# Designing a nanobody against a Corynebacterium XRE family regulator

The target is an XRE family transcriptional regulator from Corynebacterium, or possibly one domain of it. The site is a largely helical surface with an adjoining loop, and the binder is a 121-residue nanobody. All structures and effects on binding are computed, not measured, and reflect how a predictive model judges the interface.

Target sequence: MTVNEKRGGDSVSYAVKVKREQMNELRRLTRKNETEMAKTIGVSRGTYRRAMEGENVSAAFIAGASLGFQVPFDSLFYTVETATKQAA

Starting nanobody: DVQLQESGGGSVQAGGSLTLSCTASGLGFIFFDMGWYRQAPGKERELIATIYLGGSIYYKDSVQGRFIITRDNTGDNTKSTVTLQMNRLKPEDTAVYYCNTGSGILKQETWGQGTRVTVSS

The predicted pose of the binder on its target:
């Protein structure tokens, strides 16, 4: 998910990524394989794998994981700022 | 797989204070409600405080206003600590104190080894 806002003279975008170690720990605690994790979240296995490799995740991914596992956003996800550099 | 370790117990005079800590190996606290229990000799283990994942807090009436539970999840969530600040201690607070991962959707409960608190009158 990407959220845009302006700060100063720049356009600033935000994206959401998976905390990989925390997601792996959740998988271990729930005793699921990757396919079962993806199914619980409501995404394809490929989408799950790409998220675990650092790809930005969708709002649907976030909602699916948070509701499916009943854990807080901050336990599995973090936000990153994707600011556009200013041109001279 | 989650291991819990309590610390901070000891002996104190009535009216004194102690702070207990519970540290999880790995990521133990980020997926669980956390509770503090105590057990006096010859008595049942009793729940005295809970901090829920959503931030809500429960205190047993006998400790309300004297004990403060807090959760410290650092920014990367690789280490979590829950503390119990115990003020105005009374002899009846003498017990072994345990931290516990509460039950949740993960259906996994873990206990620490306990830390002894002795309050002398």
């Amino acid at each position: 998910m990407t959220v845009n806002e302006k700060r100063g003279g720049d356009s600033v975008s935000y994206a959401v990524k998976v905390k990989r170690e925390q997601m792996n720990e959740l998988r271990r605690l729930t005793r699921k394989n990757e396919t079962e994790m993806a199914k619980t979240i409501g995404v394809s296995r490929g989408t799950y794998r790409r998220a675990m490799e650092g790809e930005n995740v969708s709002a649907a991914f976030i909602a699916g994981a948070s509701l499916g596992f009943q854990v807080p956003f901050d336990s599995l996800f973090y936000t990153v700022e994707t600011a556009t550099k200013q041109a001279a | 797989d989650v291991q819990l370790q309590e610390s901070g117990g000891g002996s104190v005079q009535a009216g004194g204070s102690l702070t207990l800590s519970c540290t999880a190996s790995g990521l133990g606290f980020i997926f669980f409600d956390m509770g503090w229990y105590r057990q006096a000799p010859g008595k049942e283990r009793e729940l005295i405080a809970t901090i829920y994942l959503g931030g809500s807090i429960y205190y047993k009436d006998s400790v309300q206003g004297r004990f403060i539970i807090t959760r410290d999840n650092t920014g990367d969530n690789t280490k979590s600590t829950v503390t119990l600040q115990m003020n105005r201690l009374k002899p009846e607070d003498t017990a072994v104190y345990y931290c516990n991962t509460g039950s949740g959707i993960l259906k996994q409960e873990t206990w620490g080894q306990g830390t002894r608190v002795t309050v002398s009158s």

Numbering runs sequentially along each chain, without an antibody scheme. In the starting model, the binder's CDR1 meets the target helix around Glu21 to Leu29 and reaches Val71, Ser75 and Leu76. CDR2 meets target Pro72, and CDR3 meets Leu26, Leu29, Thr30, Phe69 and Gln70. The binder's framework Asp1 forms a salt bridge with target Arg28. Every mutation is made in the binder, starting from the best sequence so far, called the working design.

## 1. p.Phe31Tyr and p.Leu106Gly

As a variant of the starting design, p.Phe31Tyr with p.Leu106Gly is a weaker predicted binder. CDR1 Phe31 lies among target Gln22, Glu25, Leu26, Leu29, Val71, Ser75 and Leu76, while CDR3 Leu106 covers Leu26, Leu29 and Thr30. The variant cannot be placed reliably. Either the added hydroxyl or the missing leucine side chain could disturb this largely nonpolar contact.

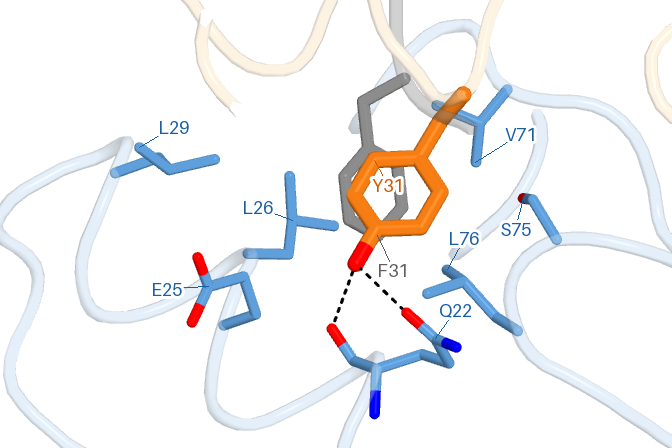
p.Phe31Tyr near target Leu26, Leu29 and Val71, with the old side chain gray, the new one orange and target residues blue. In every panel, a dashed line is a polar contact in that particular model; the text follows the consensus of the predictions, so the two can differ.

## 2. p.Ile105Val and p.Leu106Ile

Against the target, the p.Ile105Val and p.Leu106Ile variant is predicted to outperform the working design. Both CDR3 positions keep their target partners: Phe69 and Gln70 for Val105, and Leu26, Leu29 and Thr30 for Ile106. The contacts do not explain the gain, though the reshaped hydrophobic pair may fit more closely. Both mutations are carried forward.

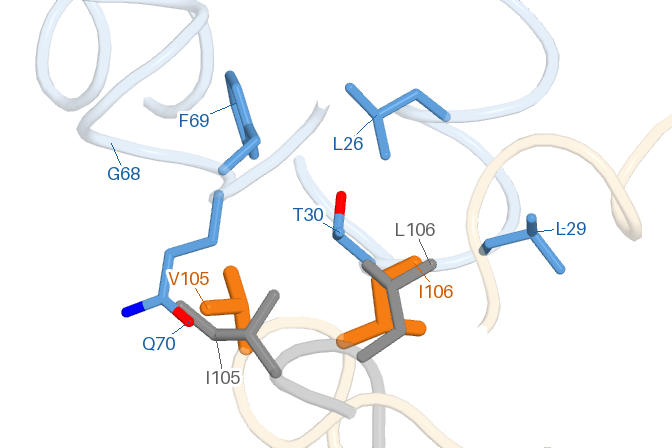
p.Ile105Val and p.Leu106Ile near target Leu26, Leu29, Thr30, Phe69 and Gln70.

## 3. p.Leu27Ala and p.Gly28Pro

Engineered into the working design, p.Leu27Ala and p.Gly28Pro greatly loosen predicted binding. In CDR1, Leu27 rests against target Glu21, Gln22 and Glu25, and Gly28 grazes Glu25 and Leu29. No dependable complex emerges, perhaps because alanine offers less surface or proline constrains the loop.

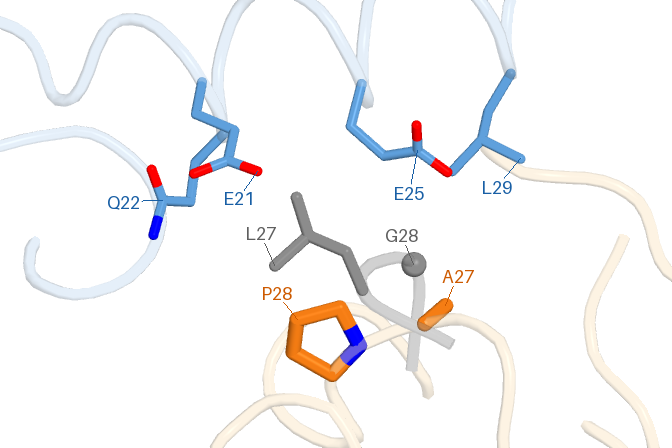
p.Leu27Ala and p.Gly28Pro, overlaid on the earlier pose, near target Glu21, Gln22, Glu25 and Leu29.

## 4. p.Leu53Asn and p.Val105Ile

Against the working design, p.Leu53Asn with p.Val105Ile likely loses heavily on predicted binding. CDR2 Leu53 covers target Val71 and Pro72, and the variant's placement is uncertain. Since the starting design accommodates Ile105, suspicion falls on the polar asparagine, although it is not tested alone.

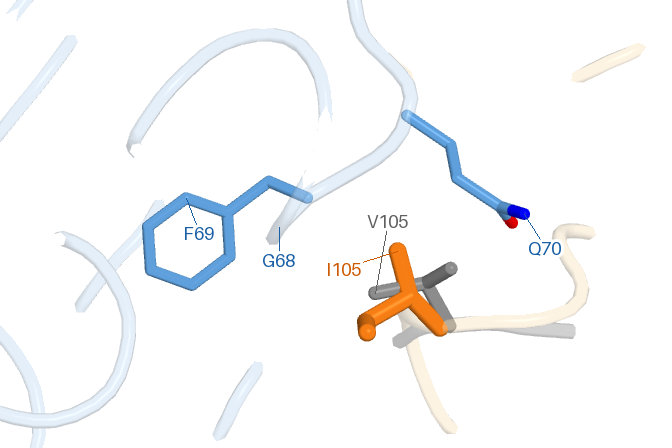
p.Val105Ile near target Gly68, Phe69 and Gln70.

## 5. p.Gly28Tyr and p.Val105Thr

If p.Gly28Tyr and p.Val105Thr are made, binding is expected to be much poorer. The model finds no convincing arrangement. Threonine keeps valine's shape but brings a hydroxyl toward target Phe69, while tyrosine may crowd the helix that binder Gly28 only brushes.

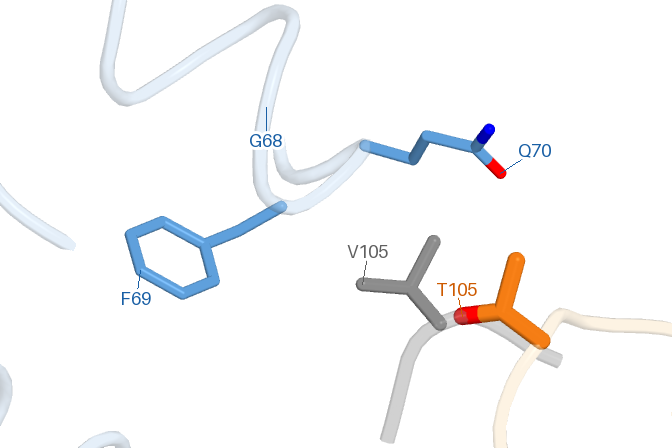
p.Val105Thr, overlaid on the earlier pose, near target Gly68, Phe69 and Gln70.

## 6. p.Gly28His and p.Val105Leu

For p.Gly28His with p.Val105Leu, the prediction is far worse binding. The new contacts cannot be established. Leucine keeps a hydrophobic group available to target Phe69, so polarity at binder position 105 cannot be the cause here. Its different branching, or the ring replacing glycine, could be.

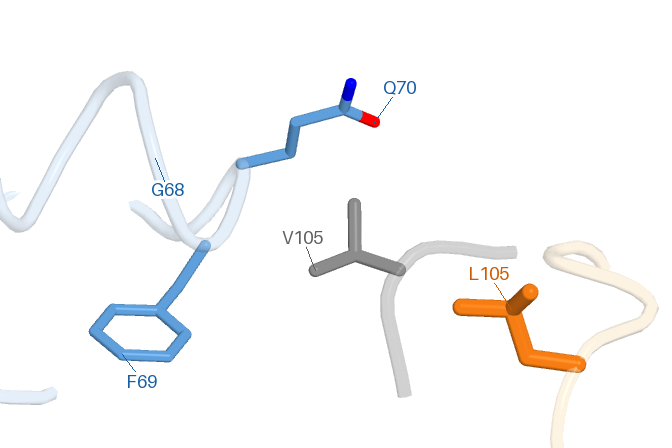
p.Val105Leu, overlaid on the earlier pose, near target Gly68, Phe69 and Gln70.

## 7. p.Gly28Phe and p.Leu53Trp

As a variant of the working design, p.Gly28Phe with p.Leu53Trp is a far weaker predicted binder. It has no reliable docking position. Both mutations add aromatic bulk, which may not fit near target Glu25 and Leu29 or over Val71 and Pro72, respectively.

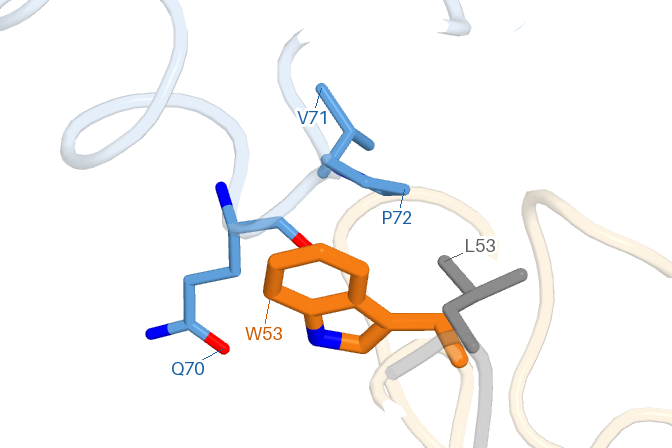
p.Leu53Trp, overlaid on the earlier pose, near target Gln70, Val71 and Pro72.

## 8. p.Ile106Gln and p.Gln108Val

The p.Ile106Gln and p.Gln108Val variant is predicted to perform much worse than the working design. In CDR3, Ile106 covers target Leu26, Leu29 and Thr30, whereas Gln108 only skims Leu29. The variant's interface is unresolved. An amide facing the target leucines is a plausible cost, but valine's share is unknown.

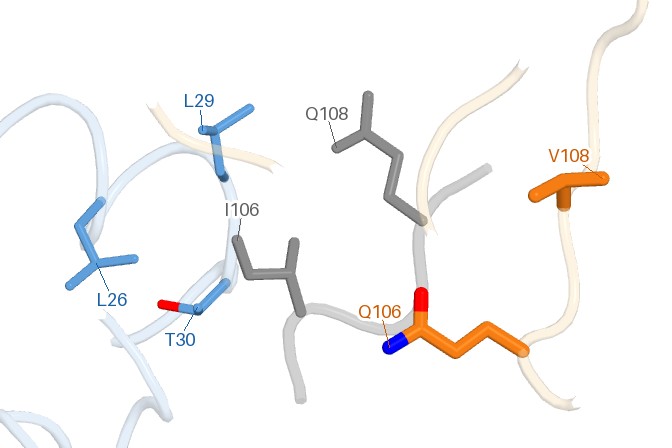
p.Ile106Gln and p.Gln108Val, overlaid on the earlier pose, near target Leu26, Leu29 and Thr30.

## 9. p.Leu27Ile

Introduced into the working design, p.Leu27Ile roughly preserves predicted binding. Isoleucine retains target Glu21 and Glu25 but loses Gln22, suggesting that a similar aliphatic side chain suffices along the glutamates' carbon stems. The working design keeps Leu27.

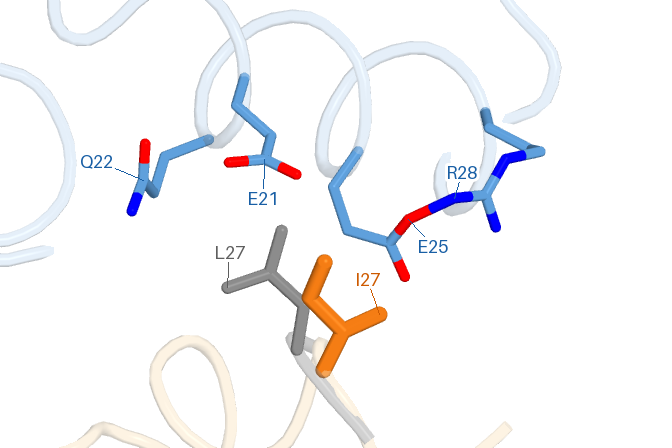
p.Leu27Ile near target Glu21, Gln22, Glu25 and Arg28.

## 10. p.Leu53Lys

Against the working design, p.Leu53Lys is expected to lose by a wide margin. Leucine's contact with target Val71 and Pro72 gives way to an uncertain complex. Neither residue can compensate a charge, so this patch probably prefers a nonpolar partner.

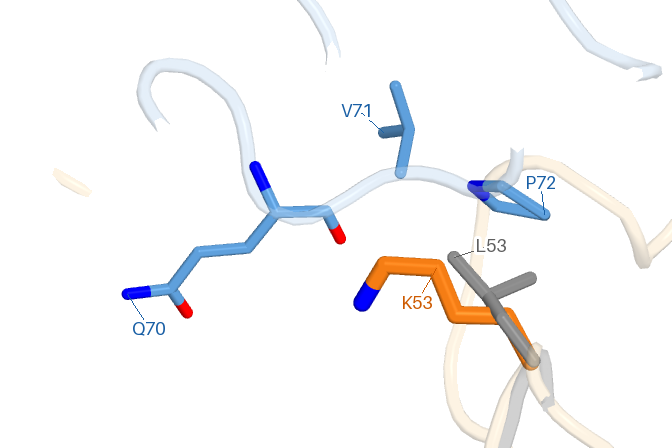
p.Leu53Lys, overlaid on the earlier pose, near target Gln70, Val71 and Pro72.

## 11. p.Leu27Arg and p.Ile106Val

With p.Leu27Arg and p.Ile106Val, modelled binding is much poorer. Arginine could in principle pair with target Glu21 or Glu25, but no trustworthy structure supports this. Losing leucine's fit there, or shortening the side chain over target Leu26 and Leu29, may be responsible.

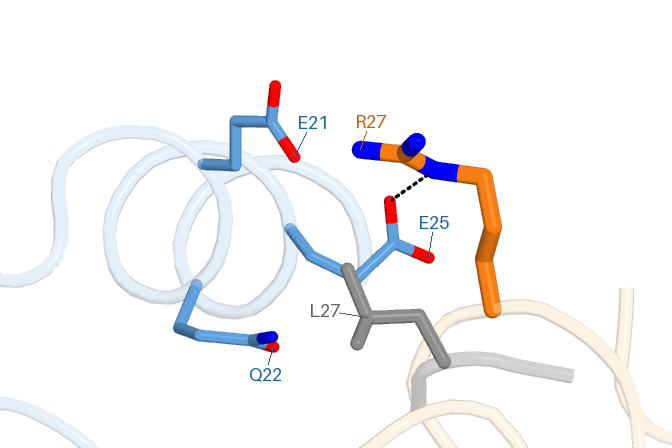
p.Leu27Arg near target Glu21, Gln22 and Glu25.

## 12. p.Phe31Ala

For p.Phe31Ala, the computed outcome is far worse binding. Removing this ring alone leaves the nanobody without a well-defined position. Phe31 appears to anchor the interface by bridging target Leu26 and Leu29 to Val71 and Leu76, a span beyond a methyl group.

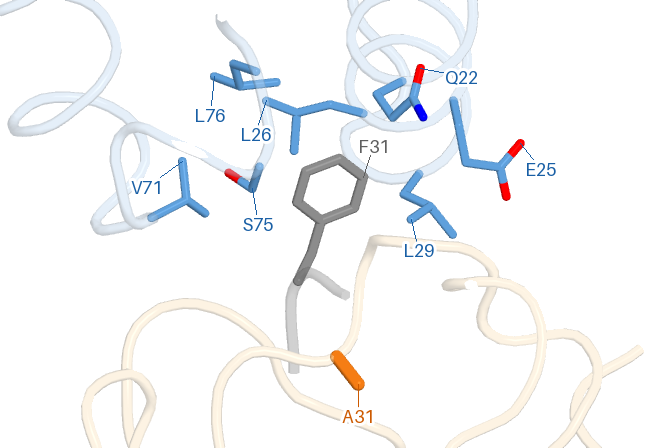
p.Phe31Ala, overlaid on the earlier pose, near target Leu26, Leu29, Val71 and Leu76.

## 13. p.Phe32Met

As a variant of the working design, p.Phe32Met is a stronger predicted binder. This CDR1 position touches target Leu29 both before and after, so the contacts leave the gain unexplained. Flexible methionine may settle more easily than a rigid ring. The mutation is carried forward.

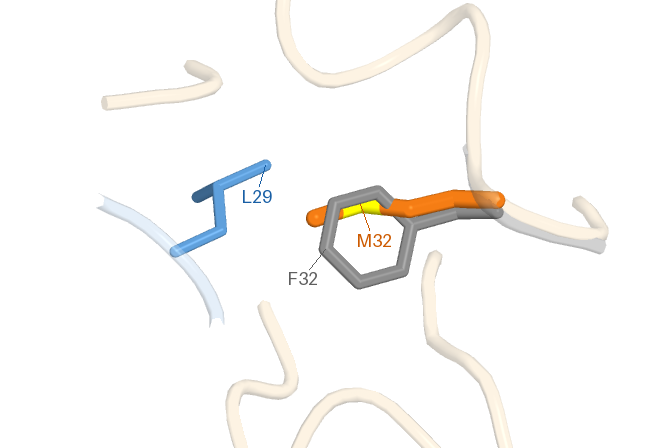
p.Phe32Met near target Leu29.

## 14. p.Gly102Arg and p.Gln108Leu

The p.Gly102Arg and p.Gln108Leu variant is predicted to perform better than the working design. In CDR3, Leu108 turns a glancing contact with target Leu29 into nonpolar packing, while neither Gly102 nor Arg102 engages the target consistently. Leucine offers the more visible explanation, but the effects are not separated. Both mutations are retained.

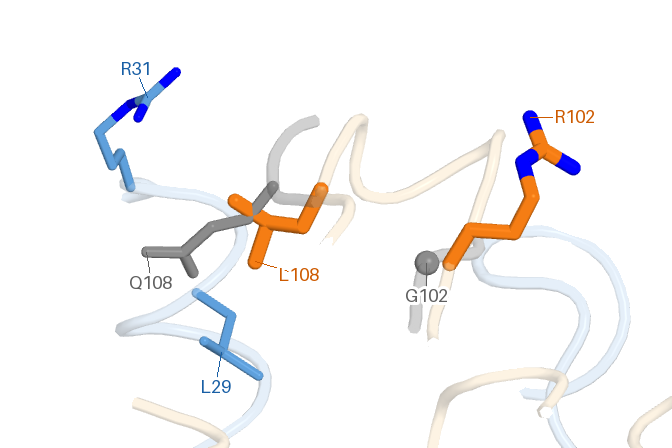
p.Gly102Arg and p.Gln108Leu with target Leu29 and Arg31.

## 15. p.Leu27Phe and p.Phe31Val

Engineered into the working design, p.Leu27Phe and p.Phe31Val sharply loosen predicted binding. The binding geometry becomes uncertain. Valine probably underfills the space between target Leu26 and Val71, and a ring at binder position 27, normally beside target Glu21, evidently does not compensate.

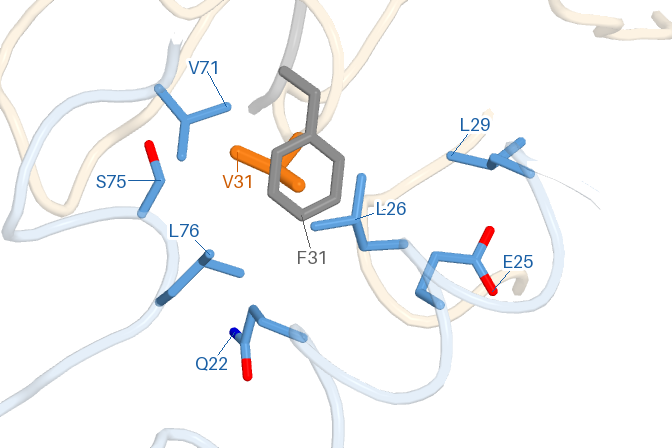
p.Phe31Val near target Leu26, Leu29, Val71 and Leu76.

## 16. p.Gly28Leu and p.Phe31His

Against the working design, p.Gly28Leu with p.Phe31His is predicted to lose heavily. No credible interface is modelled. Histidine offers a smaller, more polar ring to target Leu26, Leu29 and Val71, and leucine may crowd the space left by glycine.

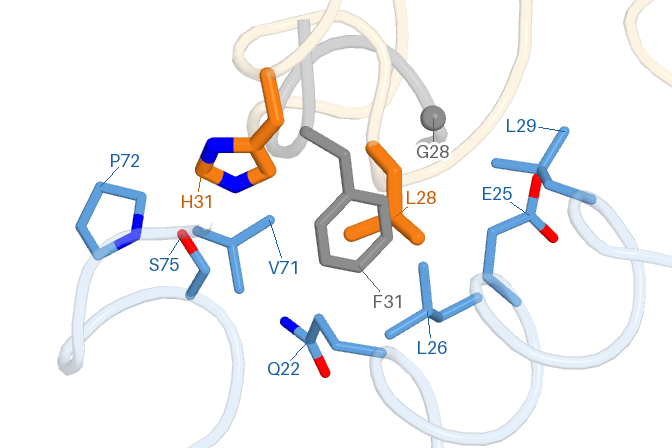
p.Gly28Leu and p.Phe31His near target Glu25, Leu26, Leu29 and Val71.

## 17. p.Leu53Ala

If p.Leu53Ala is made, binding is expected to be far poorer. The model no longer settles on a complex. Alanine adds no charge or bulk, which suggests that leucine's coverage of target Val71 and Pro72 is itself important.

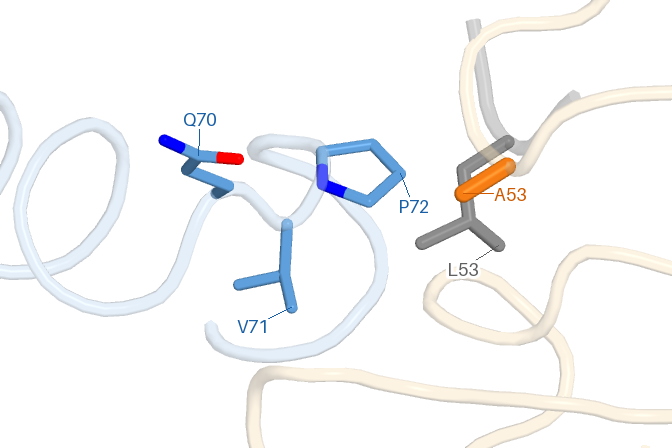
p.Leu53Ala, overlaid on the earlier pose, near target Gln70, Val71 and Pro72.

## 18. p.Phe31Gly and p.Val105Trp

For p.Phe31Gly with p.Val105Trp, the prediction is much worse binding. The nanobody cannot be positioned with confidence. Losing the ring beside target Leu26 and Val71 could suffice, as with alanine, so little is learned about tryptophan beside target Phe69.

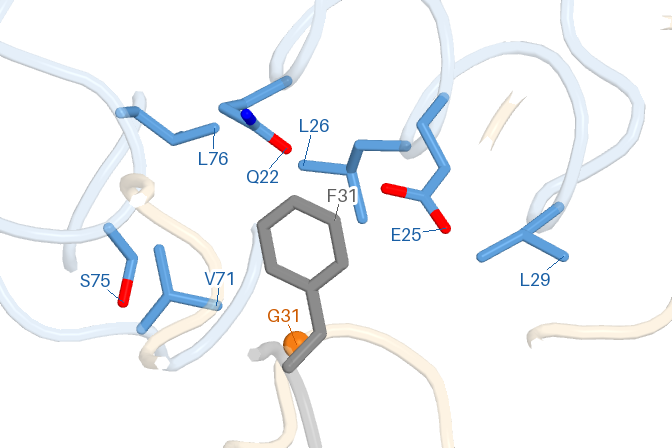
p.Phe31Gly near target Leu26, Leu29, Val71 and Leu76.

## 19. p.Phe31Trp and p.Leu108Met

As a variant of the working design, p.Phe31Trp with p.Leu108Met is a far weaker predicted binder. Trp31 keeps most of phenylalanine's partners and hydrogen bonds to target Glu25, but both mutated positions lose Leu29. Binder Leu27 trades target Glu21 and Gln22 for Leu29, binder Val105 gains target Val71, and the salt bridge to target Arg28 disappears. The larger ring may displace the nanobody, though methionine could contribute.

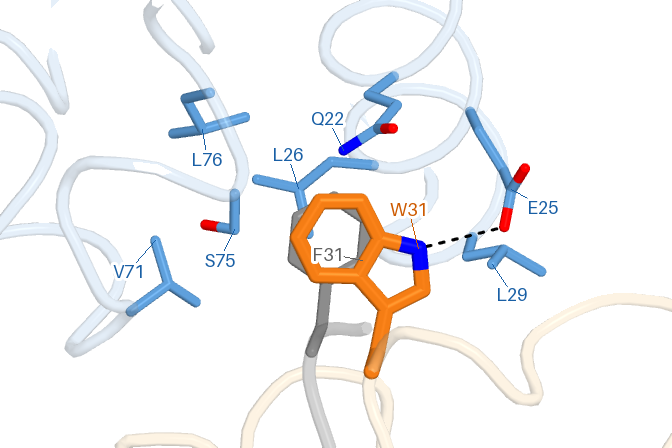
p.Phe31Trp near target Glu25, Leu26, Leu29 and Val71.

## The final design and the target's preferences

The best design is variant 14, which carries p.Phe32Met, p.Gly102Arg, p.Ile105Val, p.Leu106Ile and p.Gln108Leu. Its interface is modelled with confidence, and its predicted binding is far better than that of the starting design.

Final nanobody: DVQLQESGGGSVQAGGSLTLSCTASGLGFIFMDMGWYRQAPGKERELIATIYLGGSIYYKDSVQGRFIITRDNTGDNTKSTVTLQMNRLKPEDTAVYYCNTRSGVIKLETWGQGTRVTVSS

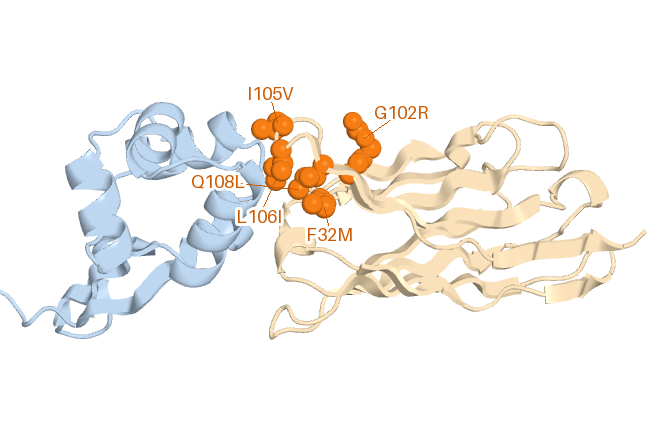
The final complex, with the target pale blue, the binder pale orange and side chains that differ from the start as orange spheres.

The predictions favor closely fitted hydrophobic side chains on the binder. Phe31 belongs at the center, among target Leu26, Leu29, Val71 and Leu76, and Leu53 over Val71 and Pro72. In CDR3, they favor Val105 against target Phe69 and Gln70, Ile106 against Leu26, Leu29 and Thr30, and Leu108 against Leu29, the last tested only alongside Arg102. Binder position 27 accepts leucine or isoleucine, and position 32 prefers methionine to phenylalanine. The favored model also retains binder Ile30 against target Gln22 and the salt bridge from binder Asp1 to target Arg28.

The predictions argue most directly against truncating binder Phe31 or Leu53, or placing a positive charge at position 53. With less certainty, because these mutations come only in pairs, they also discourage other rings at position 31, polar side chains at 105 and 106, and any replacement of Gly28.